Scientist: The target is a bacterial endo-polygalacturonase, an enzyme that cuts pectin. The binder is a 92-residue minibinder. Here are both chains.
Target sequence: MVSAAINRGDGLDDIRNITIRNIRGYCAGGHHIVRFLNASGLRIHDVLLDGLIDTSGSAKPGRAAIKIGDSNPRWGGVTPLGDTCRIVISNIMSRSQHTVLIAGSLSESIVSNVIKYDAEGPPITFESGEQNIRNVVFANLQGMPPAGE
Starting binder sequence: MKERSFEIPVRNLLRGSTTGLKPPTLEARLLDDDTVEVTLRVEKDGETRTFTRRFPASWVDNDKSERQIKGGILSALVVMYSQDPDLQRFLD

Predicted structure:
Amino acid sequence: MVSAAINRGDGLDDIRNITIRNIRGYCAGGHHIVRFLNASGLRIHDVLLDGLIDTSGSAKPGRAAIKIGDSNPRWGGVTPLGDTCRIVISNIMSRSQHTVLIAGSLSESIVSNVIKYDAEGPPITFESGEQNIRNVVFANLQGMPPAGE
Amino acid sequence: MKERSFEIPVRNLLRGSTTGLKPPTLEARLLDDDTVEVTLRVEKDGETRTFTRRFPASWVDNDKSERQIKGGILSALVVMYSQDPDLQRFLD
């Protein structure tokens, strides 16, 4: 698991200027392969994630290949628009229950070339319906349909 | 078989401009145990359009909390937007 998390309240901190490439990951437990977590008022920006193969399987509900943002009411609820921006997530292949899990608001970003396989479901998952999405390109997204009869 | 309708204001699924765009509405209907129909109604610059697409019901996760169901509907909307050039052009 690669994790960058900021949830402490002793000032404005930011996580920025990160490049992550060519990850192959497996987790038997409930941990996401990549996690960028920011509570309300804390920023994550200028991040490139390019190339992630997640083979963890779908047995653990809630696990994603990549989770970004936060929606926990304990930490101020859904990460507001503007706090997570200029993110590129591309070339993601995943067997997990979720592939790209968007937990907070997202802007000025690209999410592209995403394949979810094995587990039925959409290629992009939102943790709630309350995220604001602005100026984000979503392209080449392949979900996994249910098996035939 | 259940029919559920959800009105979720899709306020900021936008690429660059909100000028002339009224808050869109999104409805999801469970057509049978396996299929949900998602309809987006959008008004921009006095023009109203609807966009409709069917998804597996499991993508919306109909047996979960209202919050998770709304999240599933938003996931379906993103897929619909990413695959529909007419919708992309209308919202750009």
How does the starting design sit?

Colleague: It uses two main surfaces. In one binder loop, Asn12, Leu13 and Leu14 pair backbone to backbone with the target's Arg134, Ile133 and Asn135. On the binder's first helix, Leu74, Ser75, Val78, Val79 and Ser82 cover target residues from Pro122 to Phe126, plus Gly129 and Phe138. Between them, Trp59 lies on the target's Gly121, Pro122, Pro123 and Gly143. Bear in mind that the structures are models, and that "better" and "worse" here come from computed interface scores, not measured affinities. An edit is kept only if it is predicted to improve binding.

Scientist: First, Lys70Arg with Gly71Ala, both on the helix. Lys70 only grazes the target's Gly129, and Gly71 lightly touches Phe126, Ser128 and Gly129. Is this variant worth pursuing for binding?

Colleague: Yes, it is predicted to bind better, and it becomes the best design so far. Ala71 now packs against the target's Phe126 and Ser128, while Arg70 still only grazes Gly129. The small methyl group of alanine probably helps fill that spot, but the two edits arrive together, so neither gets sole credit.

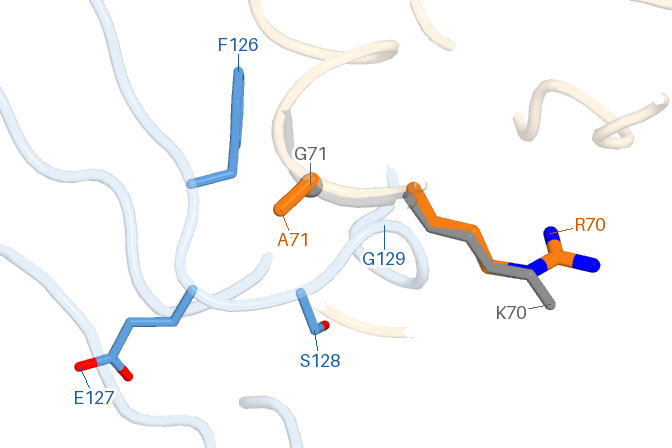
Close-up of Gly71Ala and Lys70Arg, old side chains gray and new ones orange, with the target's Phe126, Glu127, Ser128 and Gly129 in blue. These views use one predicted model apiece and draw its polar contacts as dashes; some don't hold up in repeat predictions, and the text doesn't count them.

Scientist: Next, Arg15Asn in the loop with Arg70Lys on the helix. Arg15 packs on the target's Val136 and Val137; Arg70 grazes Gly129. What is the impact on binding strength?

Colleague: Predicted binding strength decreases, so both edits are dropped. Asn15 makes a hydrogen bond to the backbone of the target's Val136, but the binder's Leu14 loses its backbone pairing with Asn135. Asparagine is shorter than arginine and probably covers the valines less well. How much Lys70 contributes is unclear.

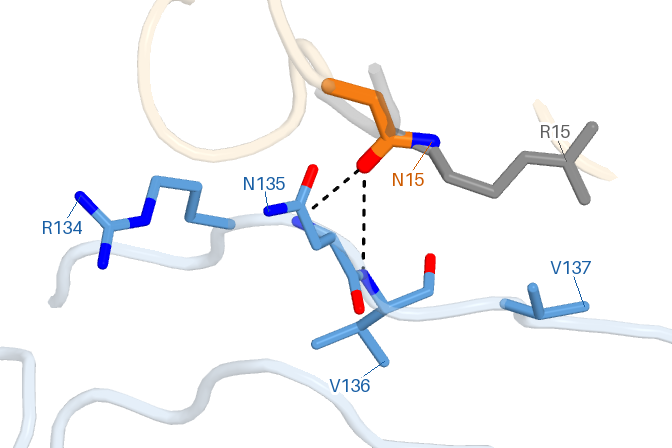
Close-up of Arg15Asn with the target's Arg134, Asn135, Val136 and Val137.

Scientist: Now Leu13Phe and Ser75Gly. Leu13 pairs its backbone with the target's Ile133 and packs on it. Ser75, on the helix, packs on Pro122 and hydrogen-bonds to the backbone of Ile124. A help, a hindrance, or neither?

Colleague: A hindrance, by the prediction; the best design so far stands. Phe13 has only slight contact with Ile133, and Gly75 only brushes the target's Pro122, Ile124 and Phe126. Glycine has no side chain to replace serine's hydrogen bond, which is a likely part of the loss.

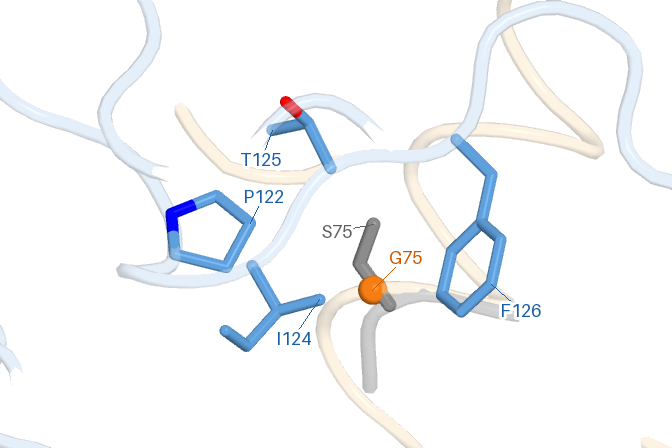
Close-up of Ser75Gly with the target's Pro122, Ile124, Thr125 and Phe126.

Scientist: Trp59Phe, by itself. Trp59 sits in a loop and packs on the target's Gly121, Pro122 and Gly143. Is this variant a stronger binder?

Colleague: No, it is predicted to be a weaker one, and Trp59 stays. Phe59 still covers Gly121 and Pro122 and reaches Met144, but loses Gly143. Nearby, the binder's Ser58 and Arg67 lose hydrogen bonds to the target's Glu120 and Glu127, and Val79 loses Pro123. Phenylalanine is a smaller aromatic, so it probably fills this site less completely.

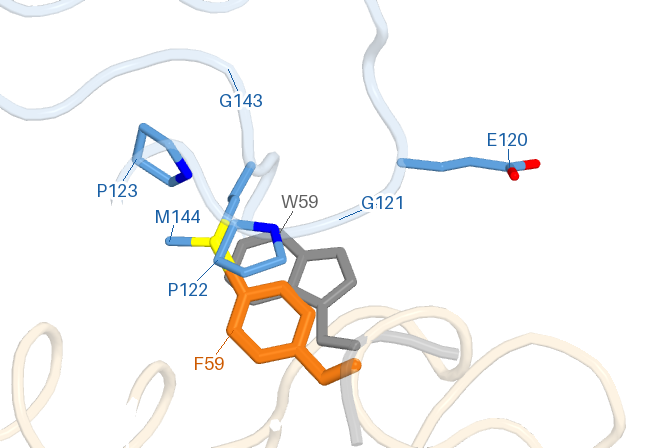
Close-up of Trp59Phe with the target's Glu120, Gly121, Pro122, Pro123, Gly143 and Met144.

Scientist: Two helix edits: Ser75Phe and Ser82Pro. Ser75 has its contacts with the target's Pro122 and Ile124, and Ser82 packs on Phe138. Does binding to the target go down?

Colleague: Yes, far down, according to the prediction, and neither edit is kept. The model can't place this complex with any confidence, so there are no new contacts to interpret. Phenylalanine is much bulkier than serine, and proline tends to disrupt helices; either could be responsible.

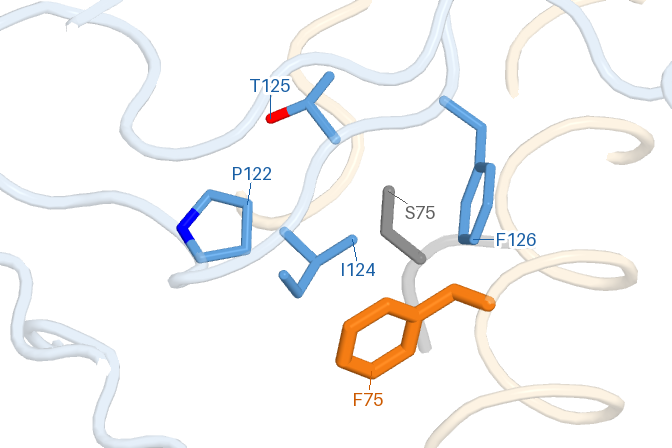
Close-up of Ser75Phe with the target's Pro122, Ile124, Thr125 and Phe126.

Scientist: Ala71Phe is next, a single edit. Ala71 packs on the target's Phe126 and Ser128. What outcome for binding would you anticipate?

Colleague: A steep decline is predicted, and Ala71 remains. Again the modelled placement is too uncertain to read contacts from. The likely problem is size: a large ring replaces a methyl group where the helix lies close to the target.

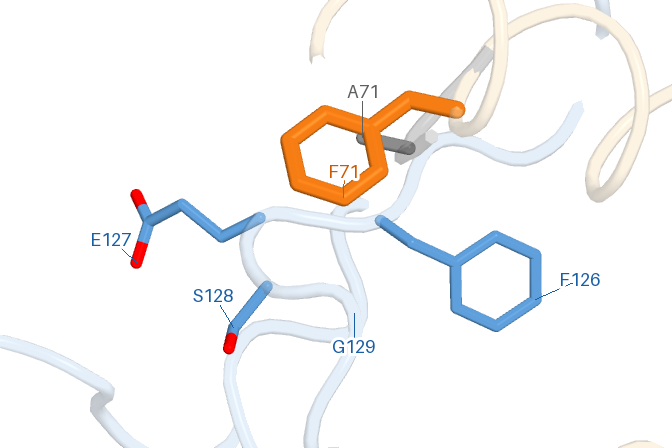
Close-up of Ala71Phe with the target's Phe126, Glu127, Ser128 and Gly129.

Scientist: Back to the loop, with Arg11Asn and Asn12Phe. Arg11 scarcely meets the target's Asn132, and Asn12 pairs its backbone with Arg134. Is this variant worth pursuing?

Colleague: Yes, better binding is predicted, and this variant is the new best design so far. Asn11 packs on the target's Arg134, and Phe12 packs on Ile133. A plausible reading is that Phe12 adds hydrophobic contact while Asn11 removes a positive charge close to Arg134. The pair can't be separated here.

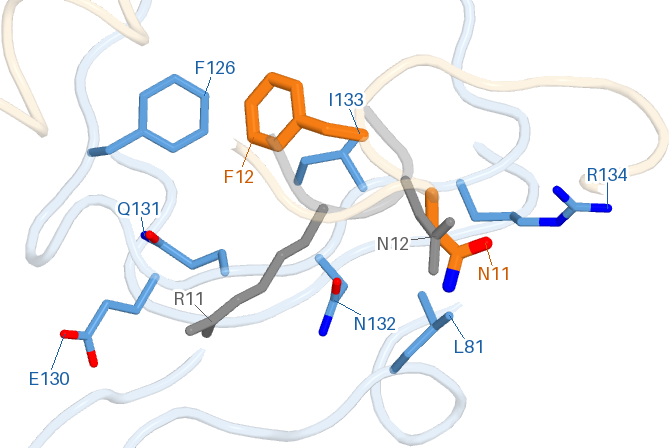
Close-up of Asn12Phe and Arg11Asn with the target's Leu81, Phe126, Glu130, Gln131, Asn132, Ile133 and Arg134.

Scientist: On the helix, Ala71Val with Val79Glu. Ala71 packs on the target's Phe126 and Ser128, and Val79 on Pro123. What happens to binding strength?

Colleague: It is predicted to decrease, so the edits are not carried forward. Val71 keeps both of Ala71's contacts, but Glu79 merely skims Pro122, Pro123 and Gly143. The binder's Trp59 also loses contacts with Gly143 and Met144. A charged glutamate probably suits the proline surface less well than valine, though Val71 may share the blame.

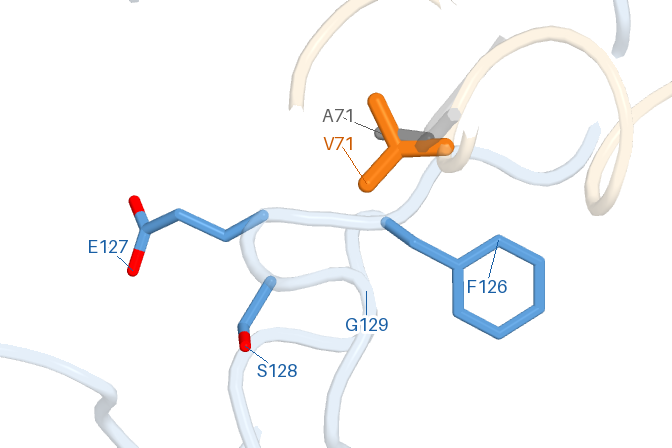
Close-up of Ala71Val with the target's Phe126, Glu127, Ser128 and Gly129.

Scientist: Leu14Asn, alone in the loop. Leu14 meets the target through backbone pairing with Asn135. Your verdict: help, hindrance, or neither?

Colleague: A help, as predicted, and it gives a new best design so far. Asn14 keeps the same backbone pairing, and the neighboring Asn11 gains a hydrogen bond to the target's Asn132. Leucine's side chain had no listed contact to lose, so a polar residue may simply suit this place better. The contacts explain the gain only in part.

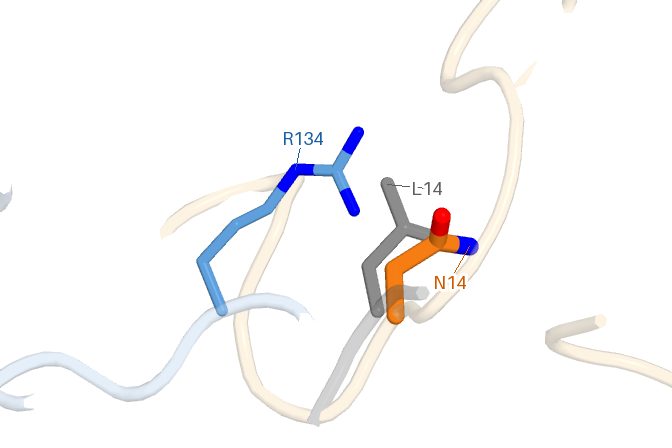
Close-up of Leu14Asn with the target's Arg134.

Scientist: Leu13Phe and Ser75Gly, now on this new background. Leu13 pairs with the target's Ile133 and packs on Phe138; Ser75 still has Pro122 and the backbone of Ile124. Is it a stronger binder?

Colleague: No, a far weaker one is predicted, and the best design so far is unchanged. Phe13 and Gly75 make only faint contacts. The binder's Asn14 and Gly16 also lose backbone hydrogen bonds to the target's Asn135 and Arg134. Losing the serine side chain probably matters, but this variant alone can't divide the damage.

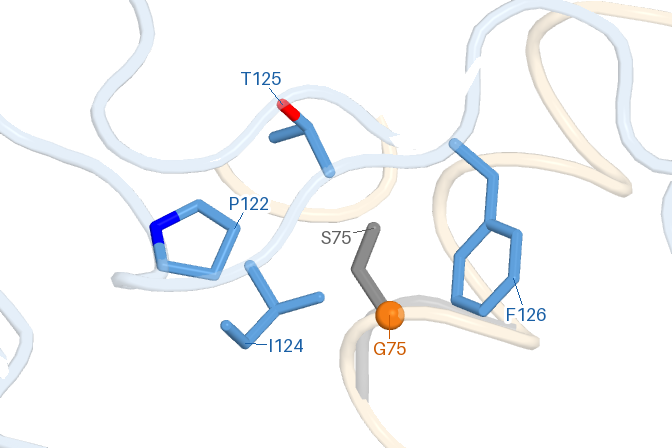
Close-up of Ser75Gly with the target's Pro122, Ile124, Thr125 and Phe126.

Scientist: Arg70Lys on its own, then. Arg70 barely reaches the target's Gly129. After this edit, does binding go down?

Colleague: Yes, it is predicted to go down, so Arg70 stays. Lys70 grazes Gly129 just as arginine did, and both side chains are positively charged. The contacts don't explain the preference.

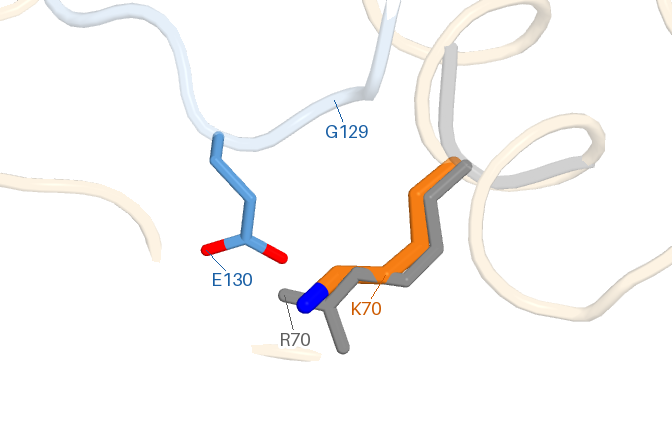
Close-up of Arg70Lys with the target's Gly129 and Glu130.

Scientist: Two loop edits: Leu13Phe and Arg15Asn. Leu13 has its pairing with the target's Ile133 and its packing on Phe138, and Arg15 packs on Asn135. What would you anticipate?

Colleague: A decline, on the predictions; neither edit is kept. Phe13 still packs on Phe138 but loses the pairing with Ile133, and Asn15 has no steady contact. The loop shifts its partners: Asn11 and Phe12 now pair with the target's Asn135, while contacts to Asn132 disappear. The shorter Asn15 may contribute, but the variant doesn't isolate it.

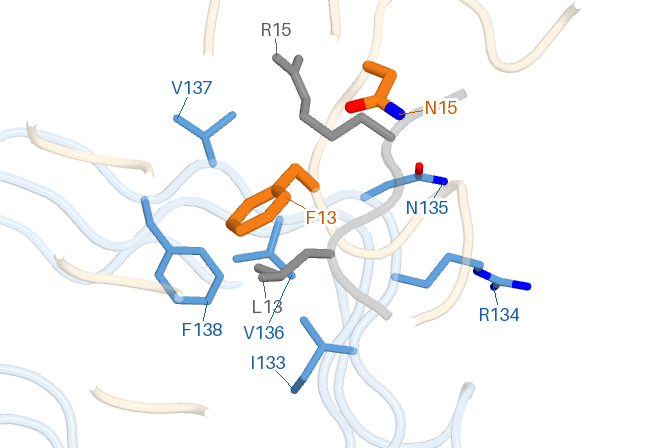
Close-up of Leu13Phe and Arg15Asn with the target's Ile133, Arg134, Asn135, Val136, Val137 and Phe138.

Scientist: And Leu13Phe by itself, starting from the same Leu13 contacts with Ile133 and Phe138? Is that worth pursuing?

Colleague: No, it is predicted to bind worse, so Leu13 stays. Phe13 keeps the packing on the target's Phe138 but loses the backbone pairing with Ile133, and the binder's Gly16 loses its backbone hydrogen bond to Arg134. The larger ring probably doesn't fit without disturbing the loop.

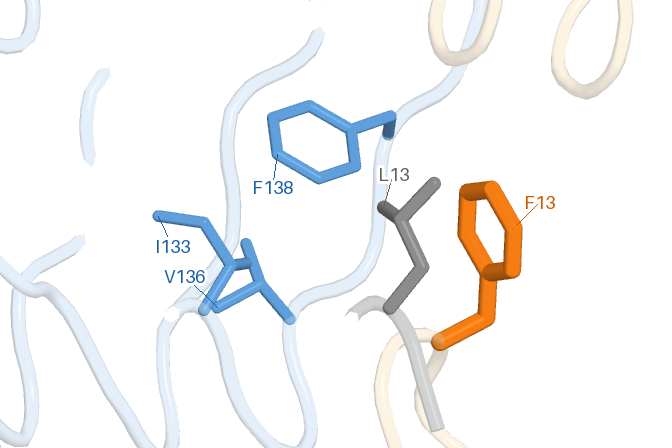
Close-up of Leu13Phe with the target's Ile133, Val136 and Phe138.

Scientist: Phe12His and Trp59Phe together. Phe12 packs on the target's Asn132 and Ile133. Trp59 packs on Gly121, Pro122, Gly143 and Met144, and hydrogen-bonds to the backbone of Met144. What is the impact?

Colleague: Predicted binding strength falls sharply, and both edits are rejected. His12 packs on Arg134 instead, and Leu13 loses its pairing with Ile133. Phe59 loses Gly143 and the hydrogen bond, which its side chain cannot make. Both changes plausibly hurt, in unknown proportion.

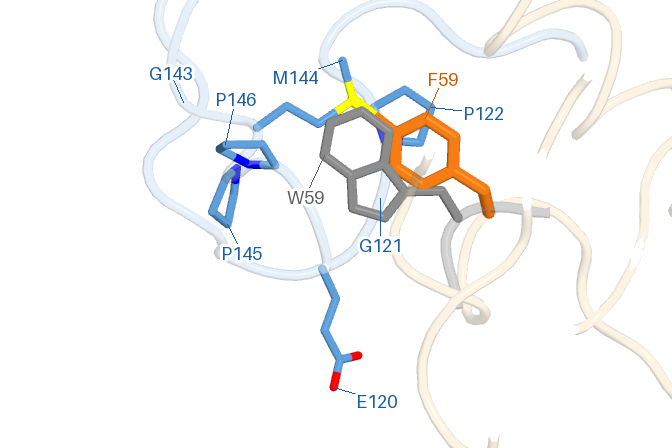
Close-up of Trp59Phe with the target's Glu120, Gly121, Pro122, Gly143, Met144, Pro145 and Pro146.

Scientist: Leu30Gln, on a strand, with Ile69Val on the helix. Neither original residue has steady contact with the target. Help, hindrance, or neither?

Colleague: Neither, really: predicted binding is about the same, and the best design so far is retained. Gln30 and Val69 don't touch the target either. Arg70 gains contacts with Gly129 while Gly16 loses its hydrogen bond to Arg134. Edits this far from the interface probably have little direct influence.

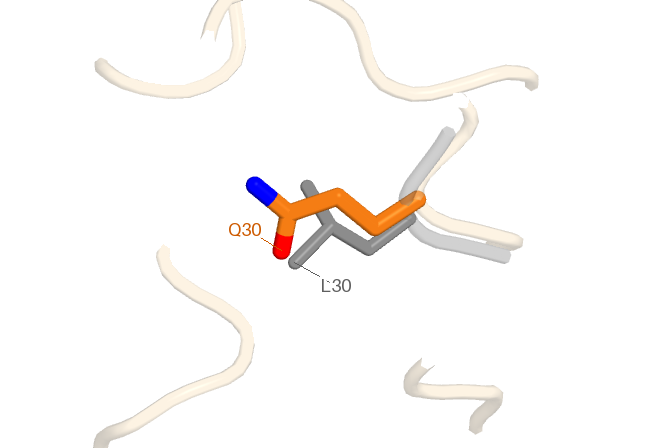
Close-up of Leu30Gln, with no target residue close enough to be drawn.

Scientist: Ser75Asn with Ser82Leu. Ser75 touches the target's Pro122 and the backbone of Ile124; Ser82 packs on Phe138 and Leu141. Is this variant stronger?

Colleague: No, it is predicted to be far weaker, and both serines stay. Asn75 packs on Thr125 and hydrogen-bonds to the backbone of Phe126, while Leu82 keeps Leu141 but loses Phe138. The loop also loses contacts with Asn132 and Ile133. Both new side chains are larger, which may upset the close fit of the helix.

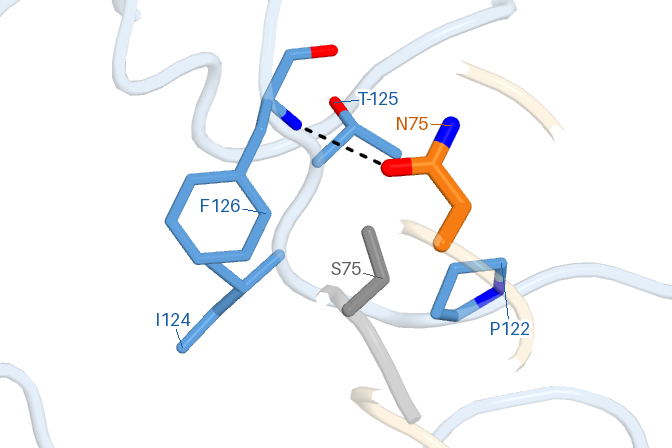
Close-up of Ser75Asn with the target's Pro122, Ile124, Thr125 and Phe126.

Scientist: Last, Phe12Glu alone. Phe12 packs on the target's Asn132 and Ile133. Does binding go down?

Colleague: Yes, far down, by the prediction, so Phe12 remains. Glu12 pairs its backbone with Ile133 and Arg134, but its side chain has no listed packing. Pro9, Asn11 and Leu13 lose contacts too. A charged side chain is probably a poor replacement for a hydrophobic ring beside Ile133.

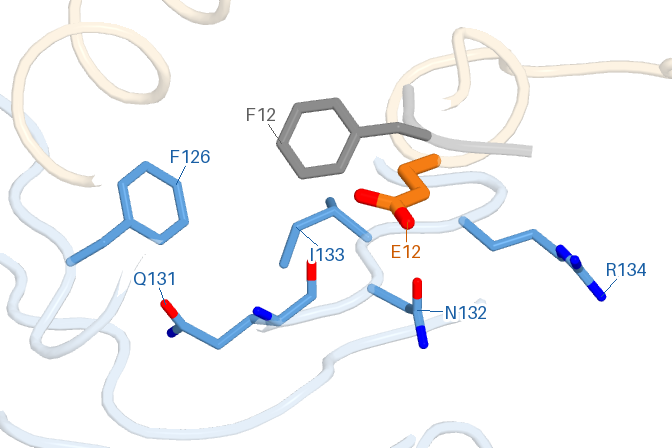
Close-up of Phe12Glu with the target's Phe126, Gln131, Asn132, Ile133 and Arg134.

Scientist: So which design ends up as the overall best?

Colleague: The one with Arg11Asn, Asn12Phe, Leu14Asn, Lys70Arg and Gly71Ala. It is predicted to bind far better than the start, and its modelled interface is confident.
Final binder sequence: MKERSFEIPVNFLNRGSTTGLKPPTLEARLLDDDTVEVTLRVEKDGETRTFTRRFPASWVDNDKSERQIRAGILSALVVMYSQDPDLQRFLD

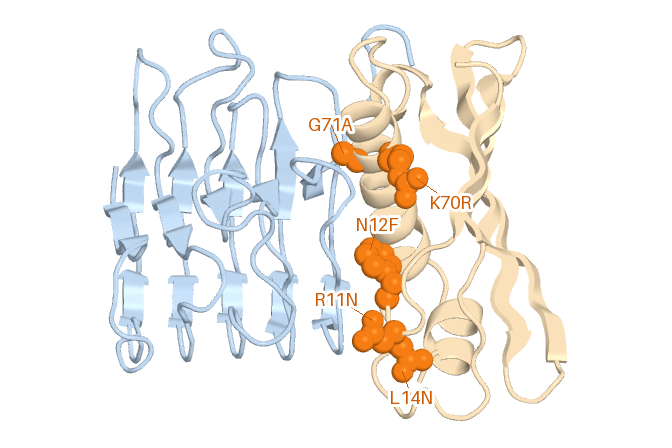
The whole final complex, target in pale blue and binder in pale orange, with the side chains that differ from the start as orange spheres.

Scientist: What does this target want from a binder?

Colleague: The predictions favor a loop that pairs with the target's backbone from Ile133 to Asn135. Within it, position 12 favors a hydrophobic aromatic over glutamate, position 13 favors leucine over phenylalanine, and position 14 favors asparagine over leucine. Asn11 looks useful, though it was only tested alongside Phe12.

Position 59 favors tryptophan, whose broad ring covers the target's Gly121, Pro122 and Gly143; phenylalanine alone is predicted to be weaker.

The helix needs small residues where it lies close. Alanine suits position 71, and phenylalanine there is predicted to be very damaging. Ser75 looks valuable for its hydrogen bond to Ile124: adding Ser75Gly to Leu13Phe is predicted to be worse than Leu13Phe alone. Larger replacements at 75 also fared badly, but always with a change at Ser82, so the blame stays shared. Arginine is favored at 70, for reasons the contacts don't show.

So avoid bulk at position 71, charge at position 12 and, more tentatively, charge at position 79, where glutamate was only tried together with Ala71Val.